The target is a four-helix bundle copper-binding protein from Flavobacteriaceae.

Target sequence: MKKEALISILYKCVAKCYHCADACLEEPMDMSNCIRLNNVCATTCNALAEVLSTNFKETSGLINFCFFVCQQCEKECEQHTNNHCQVCAQACKECANACQEYLQEHD

Starting nanobody, numbered sequentially along the chain: QVQLQESGGGLVQPGGSLRLSCAASGSTFFMYIKGWYRQAPGKQREPVAISISSRSINYAEPVKGRFTISRDNAQNKVYLQMNSLKPEDTAVYYCWLGHPYRDEESWGQGTQVTVSS

Structure prediction before any mutation:
């Protein structure tokens, strides 16, 4: 996988996670854990995308953490039937898979 | 969970070399911290080499320059190349994986390395 492809997937995940966190605020049930995980995931994906856009070499730790967070966010979101949660779970799954593929090829 | 199996131990003369291999089963090998520990008779188990990533590796002082840890992510394997072996290196060697974000670890069964004339 090319670095530019991973960056594109990360930014897509950022957008879906921030949207999901915001949409969860309008739900009548307690979505606190979903909101928190979506915000953590979005922040992490954004930070990784920015670092990958530089020539900084030591990125494997941040990619590994991003993989871990995306998996947790996917698991949390797929437990909810809300459309924004299911869309976010898909995006987090794709992002986690991209992080894993990139690490296995470059670490 | 992740199961580990070591191989490559044995008897070798001082100054010789051995390569230990550790085969990991499980889907998330790539994310774990990889390491080798050893336990000599009558001593506590001690770290020999710890690889946080391909670029972040710590060796115990007695083995620096002689031992090299490496990995093969495609085959889910961890290696320990041991050169210039000394009688003091005689121990059971254990493969180890540590989860970087949770209190979780896996140990192999151990493989005997004996350095003797």
């Amino acid at each position: 996988m090319k670095k530019e492809a991973l960056i594109s997937i990360l930014y897509k995940c950022v957008a879906k996670c921030y949207h999901c966190a915001d949409a969860c605020l309008e739900e009548p049930m307690d979505m606190s854990n979903c909101i928190r995980l979506n915000n953590v995931c979005a922040t992490t994906c954004n930070a990784l995308a920015e670092v990958l856009s530089t020539n900084f070499k030591e990125t494997s730790g941040l990619i590994n953490f991003c993989f871990f967070v995306c998996q947790q966010c996917e698991k949390e979101c797929e437990q909810h039937t809300n459309n924004h949660c299911q869309v976010c779970a898909q995006a987090c799954k794709e992002c986690a898979n991209a992080c894993q593929e990139y690490l296995q090829e470059h670490d | 969970q992740v199961q580990l199996q070591e191989s490559g131990g044995g008897l070798v003369q001082p100054g010789g070399s051995l390569r230990l291999s550790c085969a990991a089963s499980g889907s998330t090998f790539f994310m774990y911290i990889k390491g080798w520990y050893r336990q000599a008779p009558g001593k506590q188990r001690e770290p020999v080499a710890i690889s946080i990533s391909s670029r972040s590796i710590n060796y115990a002082e007695p083995v620096k320059g002689r031992f090299t840890i490496s990995r093969d992510n495609a085959q889910n394997k961890v290696y320990l190349q041991m050169n210039s072996l000394k009688p003091e290196d005689t121990a059971v060697y254990y493969c180890w994986l540590g989860h970087p974000y949770r209190d979780e670890e896996s140990w192999g069964q151990g493989t005997q390395v004996t350095v003797s004339s």

All structures and binding effects described here are computed predictions, not measurements.

## S54A+R102P

The binder's Ser54, in CDR2, hydrogen-bonds to target Asp107, while its Arg102, in CDR3, lies against target Phe68 and hydrogen-bonds to Gln72. With the starting sequence as the baseline, S54A+R102P sharply lowers predicted affinity. No reliable binding mode emerges. Alanine lacks serine's hydroxyl and proline constrains the backbone, so either could be responsible.

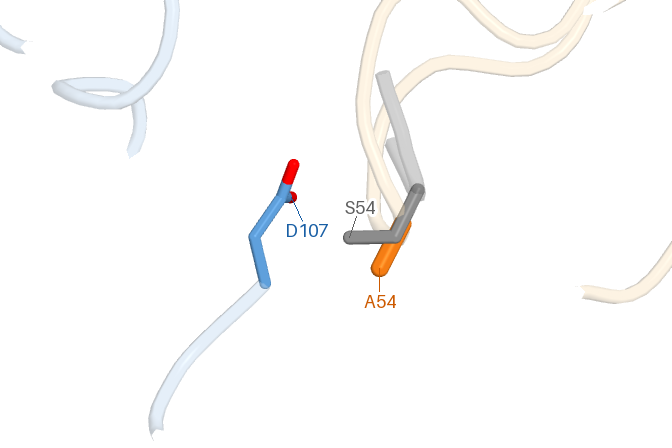
S54A beside target Asp107, with the old side chain gray, the new one orange and target residues blue. The close-ups each come from a single predicted structure, whose polar contacts are dashed; the discussion ignores those that don't recur across predictions.

## Y101M

Tyr101, in the binder's CDR3, rests against target Asn64, Phe65 and Phe68, and hydrogen-bonds to Asn64 and the Phe65 backbone. This substitution is predicted to weaken binding greatly, and the binder's placement becomes uncertain. Methionine is hydrophobic, but the site probably needs tyrosine's flat ring, its hydroxyl or both.

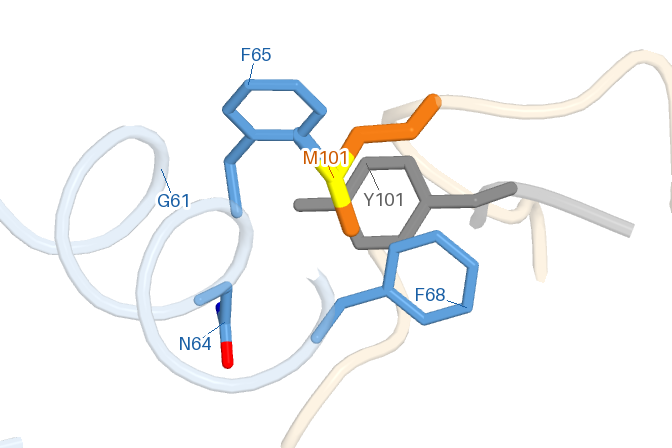
Y101M with target Asn64, Phe65 and Phe68.

## S27A+S53G+Y101K+R102K

Besides replacing the binder's Tyr101 and Arg102, this variant changes Ser27 in CDR1, which grazes target Gln100, and Ser53, which grazes target Ser60 and Asp107. It is expected to show much weaker binding than the parent sequence, and has no dependable docked structure. Losing Tyr101 could suffice, although the substitutions cannot be separated.

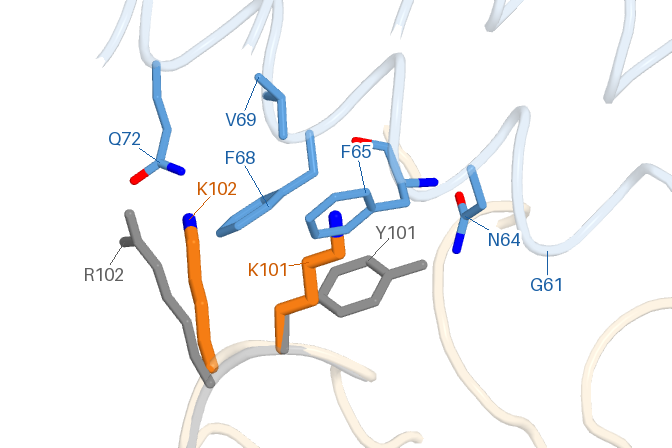
Y101K+R102K laid onto the earlier design's pose, near target Asn64, Phe65, Phe68 and Gln72.

## Y101R

Here arginine alone replaces the binder's Tyr101, the ring beside target Phe65 and Phe68. The variant's computed affinity is far lower than that of the parent sequence. Its orientation is unresolved. Arginine can donate hydrogen bonds, but a flexible, charged side chain is apparently a poor substitute on this aromatic patch.

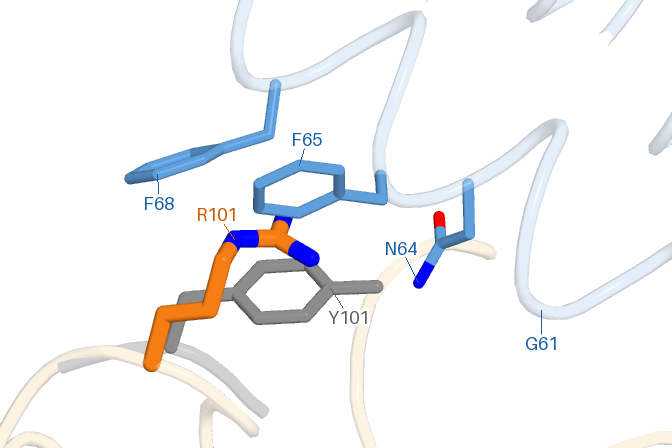
Y101R laid onto the earlier design's pose, near target Asn64, Phe65 and Phe68.

## T28L+R102E

The binder's Thr28, in CDR1, has no lasting target contact, while Arg102 touches target Phe68 and Gln72. Judged against the parent sequence, the variant's predicted hold is firmer, and both substitutions are carried forward. Leu28 reaches target Phe67, and Glu102 keeps the Phe68 contact. The hydrogen bonds from binder position 102 to Gln72 and from Tyr101 to Asn64 disappear, so neither seems essential. Added hydrophobic contact may explain the gain, but the charge reversal could also contribute.

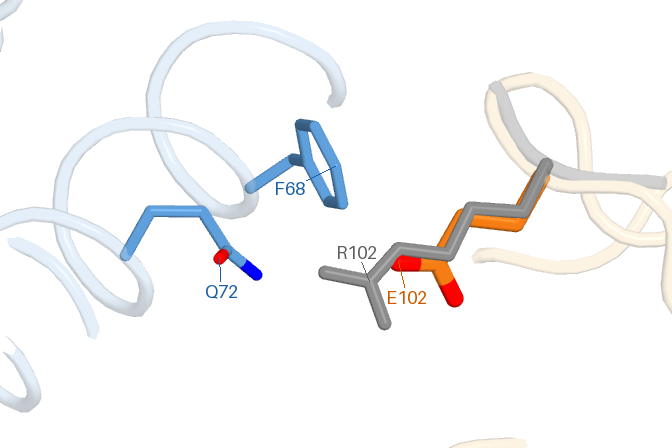
R102E with target Phe68 and Gln72.

## S53I

The binder's Ser53 only brushes target Ser60 and Asp107. Taken alone, S53I is predicted to bind less tightly than the parent sequence. Ile53 presses against target Ser60 and Asn64, and Tyr101 regains its bond to Asn64. However, target Asp107 loses its close fit and backbone hydrogen bond with binder Ser54, along with a bond to framework Asn73. The branched side chain seems to gain its contacts at its neighbors' expense.

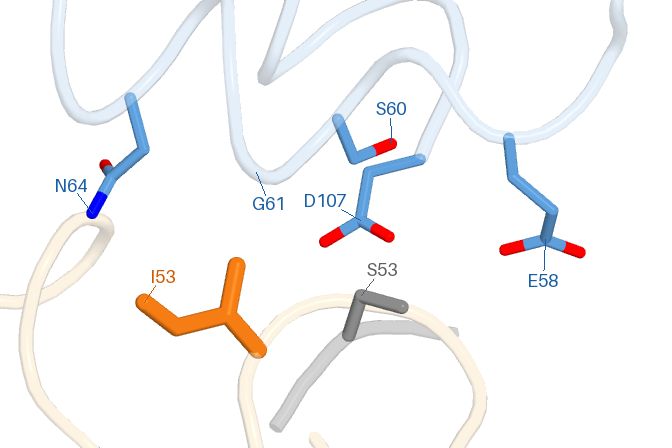
S53I with target Ser60, Asn64 and Asp107.

## M31Y+S54A

The binder's Met31, in CDR1, lies against target Phe67 and Phe68 and makes a backbone hydrogen bond to Asn64, while Ser54 holds target Asp107. Relative to the parent sequence, M31Y+S54A lowers predicted affinity steeply. No trustworthy complex results. Tyrosine may crowd the phenylalanines, or the missing serine hydroxyl may be to blame.

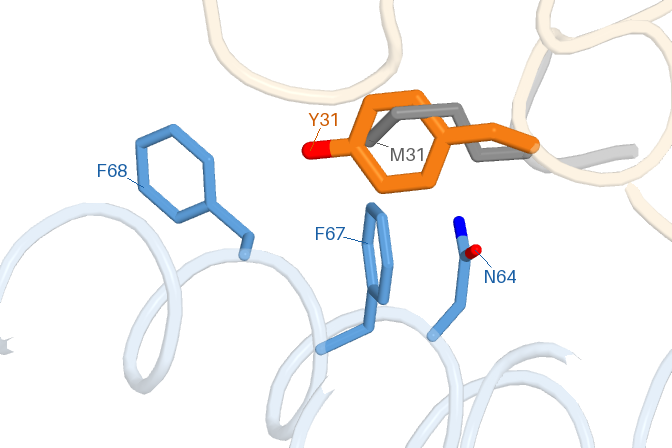
M31Y with target Asn64, Phe67 and Phe68.

## F30I

Phe30, in the binder's CDR1, spans target Phe67, Gln100, Leu103 and Gln104. F30I strengthens predicted binding and joins the parent sequence. Ile30 keeps only the Leu103 and Gln104 contacts, while binder Ser27 gains a backbone hydrogen bond to target Gln100. The smaller side chain may let the loop settle more comfortably, even though it touches less.

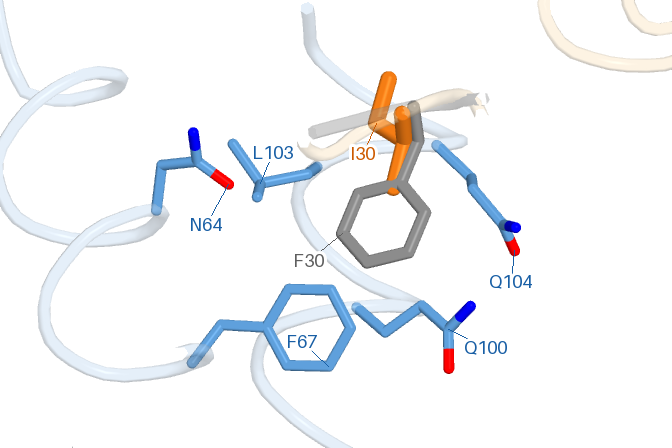
F30I with target Phe67, Gln100, Leu103 and Gln104.

## I52E

Ile52, in the binder's CDR2, makes no persistent contact with the target. The I52E variant is expected to bind more strongly than the parent sequence, and the substitution is kept. Glu52 makes no steady contact either, so the contacts do not explain the improvement.

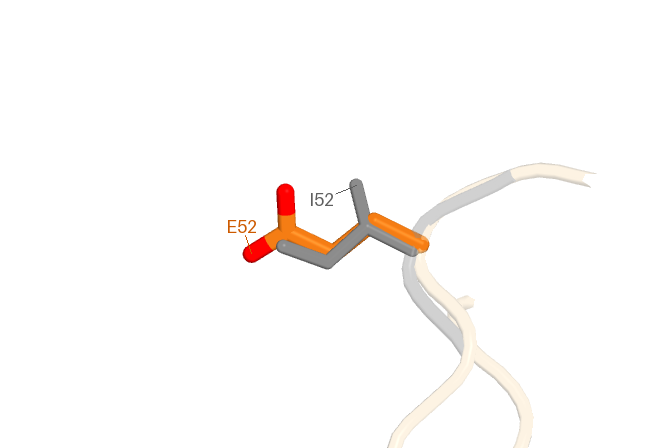
I52E, with no target residue close enough to be drawn.

## S27R+I30T+S54D+Y101R

These substitutions replace binder residues that engage target Gln100 (Ser27), Leu103 and Gln104 (Ile30), Asp107 (Ser54) and the patch around Phe68 (Tyr101). Predicted affinity is far below that of the parent sequence, with no convincing placement. Y101R was already damaging alone, and Asp54 could add repulsion from target Asp107.

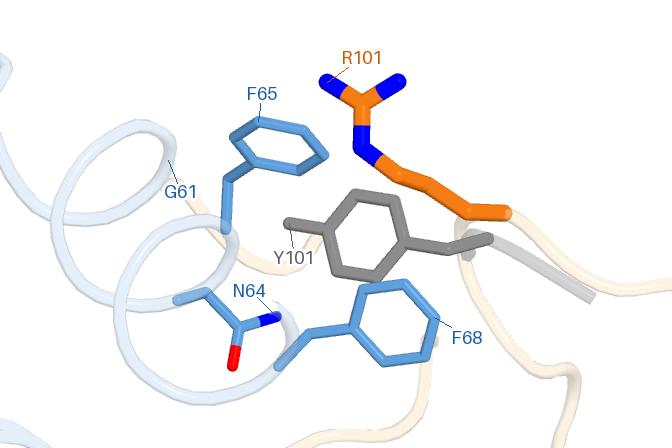
Y101R laid onto the earlier design's pose, near target Asn64, Phe65 and Phe68.

## L28V+I30F+M31A+E102L

In the binder, Leu28 touches target Phe67, Ile30 touches Leu103 and Gln104, Met31 touches Asn64, Phe67 and Phe68, and Glu102 touches Phe68. Judged against the parent sequence, this variant's modelled hold is much looser. Val28 falls short of the target, and Ala31 retains only the backbone bond to Asn64. Phe30 recovers its broad contacts, Leu102 stays on Phe68, and binder Ser27 loses its bond to Gln100. Stripping cover from the target's phenylalanines is a plausible cause, though no substitution is isolated.

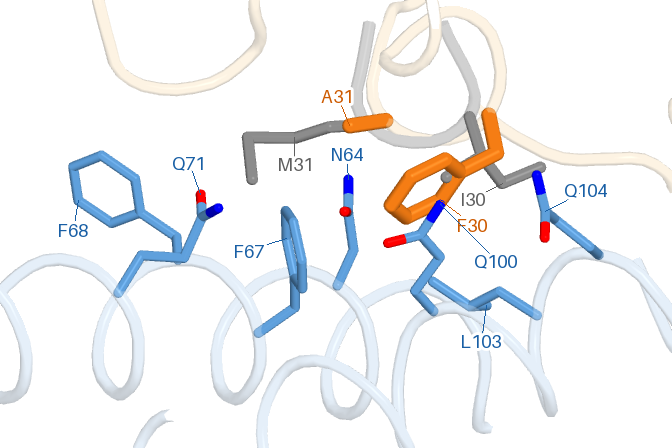
I30F+M31A with target Asn64, Phe67, Phe68, Gln100, Leu103 and Gln104.

## S56R

Ser56, in the binder's CDR2, has no steady partner on the target. On its own, S56R is predicted to bind about as tightly as the parent sequence and is not retained. Arg56 forms a salt bridge with target Glu58, in a loop. Such a pairing may barely repay the cost of shedding water and restraining a long side chain.

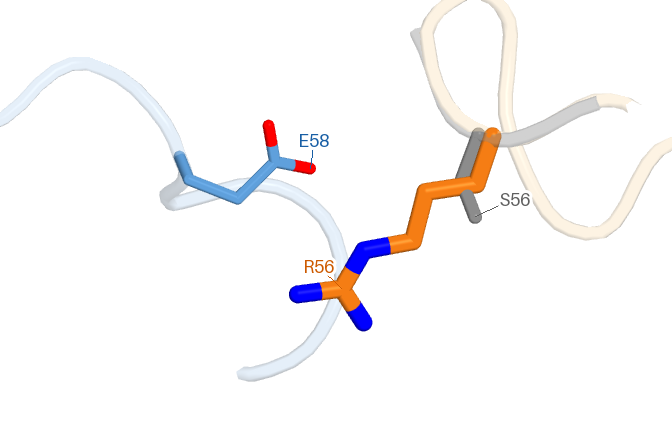
S56R with target Glu58.

## S27G+S53N+S56R+N58D

The binder's Ser27 bonds through its backbone to target Gln100, and Ser53 skims target Ser60 and Asp107. Binder Ser56 and Asn58 make no regular contact. With the parent sequence as the baseline, the combination raises predicted affinity, and all four substitutions are carried forward. Asn53 sits against target Ser60 and Arg56 pairs with target Glu58, while the binder's Gly27 and Asp58 have no steady partners. Because S56R alone made little difference, the gain probably involves the other substitutions, perhaps the polar Asn53 fitting a polar surface.

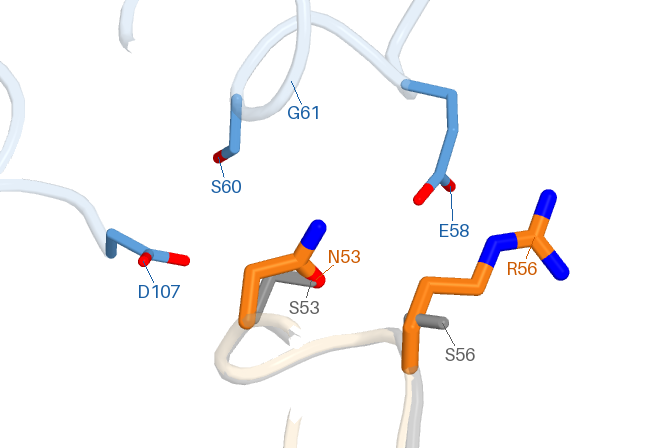
S53N+S56R with target Glu58, Ser60 and Asp107.

## E102W

The binder's Glu102 rests against target Phe68. E102W is predicted to weaken binding greatly. Trp102 touches both Phe68 and Gln72, and binder Met31 newly reaches target Gln100 and Leu103. Meanwhile, binder Asn53 leaves target Ser60, and Asn73 changes how it bonds to target Gln104. Such distant changes suggest that the bulky ring shifts the whole binder into a poorer fit.

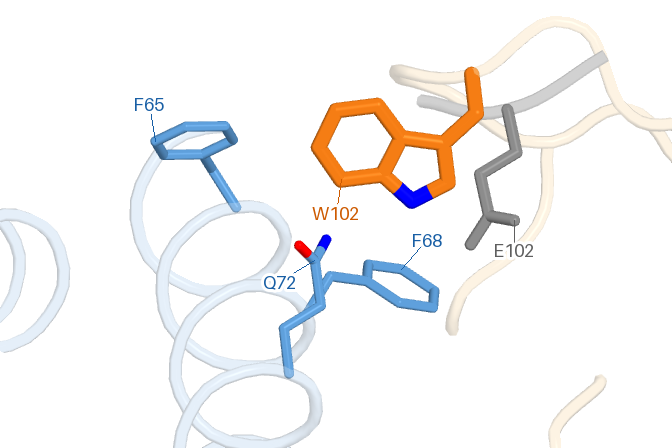
E102W with target Phe65, Phe68 and Gln72.

## I30F

This substitution restores phenylalanine where the binder's Ile30 meets target Leu103 and Gln104. The variant is expected to show weaker binding than the parent sequence. Phe30 again adds contacts with target Phe67 and Gln100, but binder Asn73 loses its hydrogen bond to the Gln104 backbone. Isoleucine is thus favored in both sequence backgrounds, probably because the ring hinders neighboring interactions.

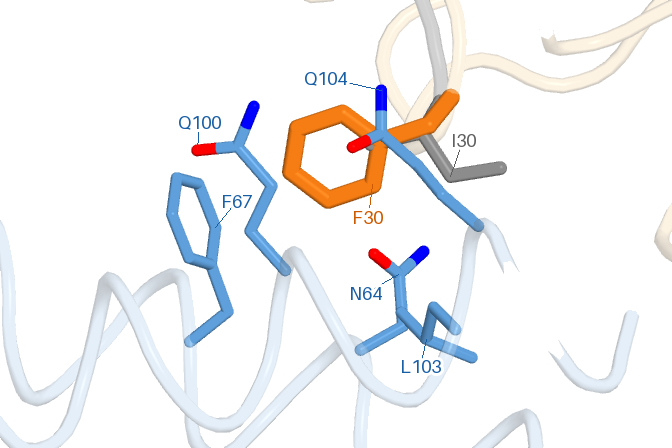
I30F with target Phe67, Gln100, Leu103 and Gln104.

## L28Y

The binder's Leu28 leans on target Phe67. The L28Y variant's computed affinity is about the same as that of the parent sequence, so leucine stays. Tyr28 keeps the Phe67 contact and extends to target Gln71 and Gln100. Reaching the phenylalanine seems to be what matters, with the glutamines adding little.

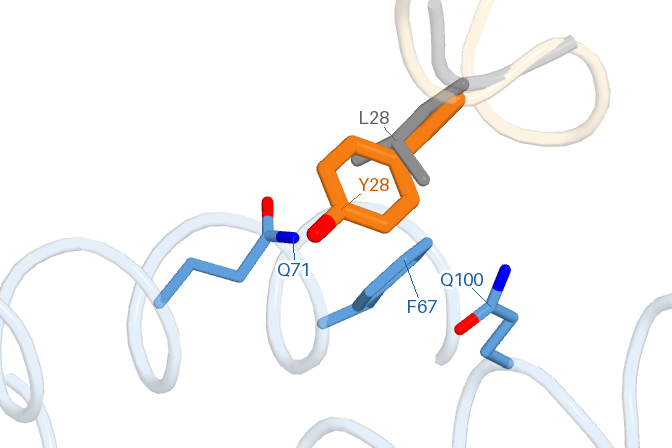
L28Y with target Phe67, Gln71 and Gln100.

## I30V+Y101H

The binder's Ile30 contacts target Leu103 and Gln104, while Tyr101 lies against Asn64, Phe65 and Phe68 and bonds to the Phe65 backbone. Judged against the parent sequence, the variant's predicted hold is looser. Val30 keeps the same partners. His101 stays against both phenylalanines and hydrogen-bonds to Asn64, but lacks the Phe65 backbone bond. Elsewhere, binder Leu28 leaves Phe67, Gly27 bonds to Gln100, and Asn73 settles against Gln104. A ring at position 101 may preserve the binding mode, though either substitution could cause the decline.

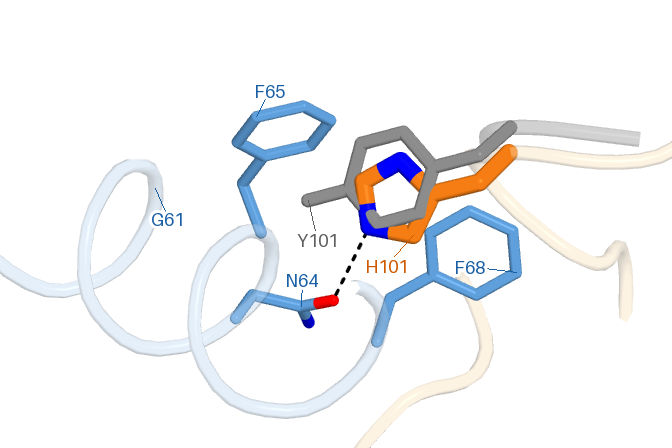
Y101H with target Asn64, Phe65 and Phe68.

## N53H+Y101M

The binder's Asn53 touches target Ser60, and Tyr101 covers target Asn64, Phe65 and Phe68. Taken together, these substitutions are predicted to make binding far weaker than in the parent sequence. The complex cannot be modelled with confidence. Y101M alone had the same effect earlier, so little can be inferred about His53.

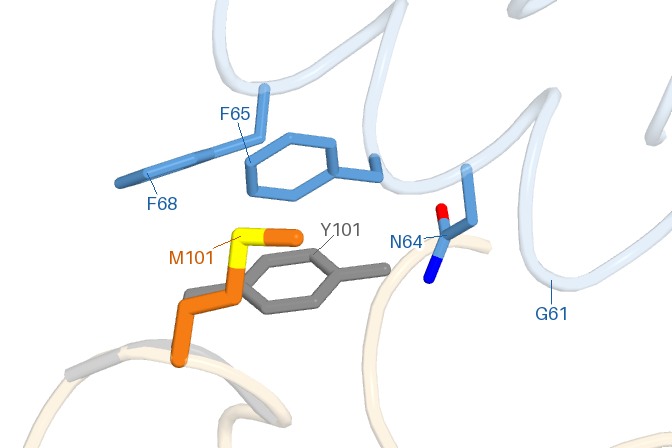
Y101M laid onto the earlier design's pose, near target Asn64, Phe65 and Phe68.

## The resulting design

The best design carries S27G+T28L+F30I+I52E+S53N+S56R+N58D+R102E. It is predicted to bind far better than the starting nanobody, with a confidently modelled interface.

Final sequence: QVQLQESGGGLVQPGGSLRLSCAASGGLFIMYIKGWYRQAPGKQREPVAISENSRRIDYAEPVKGRFTISRDNAQNKVYLQMNSLKPEDTAVYYCWLGHPYEDEESWGQGTQVTVSS

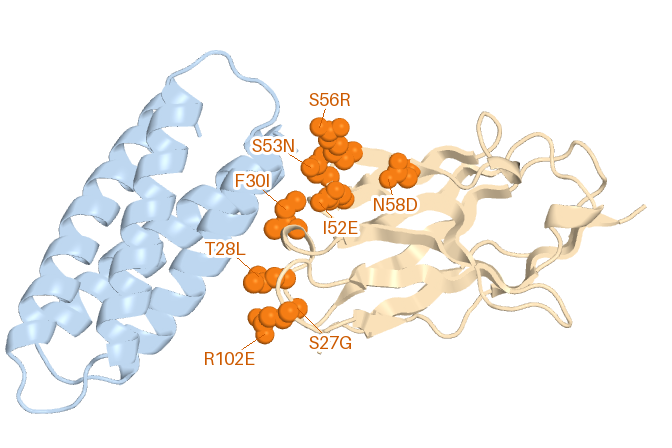
The whole final complex, with the target pale blue, the binder pale orange and side chains that differ from the start as orange spheres.

## What the predictions favor

The predictions favor close cover of the target's helical Phe65, Phe67 and Phe68. Binder position 101 prefers tyrosine, whose ring and hydroxyl suit the phenylalanines and nearby backbone. Met31, His99 and Glu102 also meet Phe68, while Met31 and a leucine or tyrosine at position 28 cover Phe67. Beside target Leu103 and Gln104, binder position 30 favors isoleucine over phenylalanine.

The surrounding contacts are polar. Target Asp107 is held by binder Ser54 and framework Arg71, with Asn73 bonding to the backbone of target Gln104 and Asp107. Binder Asn53 meets target Ser60, and Arg55 and Arg56 pair with target Glu58, although Arg56 alone brings no clear predicted gain. Binder Glu52 is favored for reasons the contacts do not reveal.

The predictions argue against non-aromatic replacements at binder position 101, tryptophan at 102 and isoleucine at 53. Met31 and Ser54 are prudent to keep, though neither was changed alone. Extra contacts deserve caution whenever a larger side chain makes them by disturbing interactions elsewhere.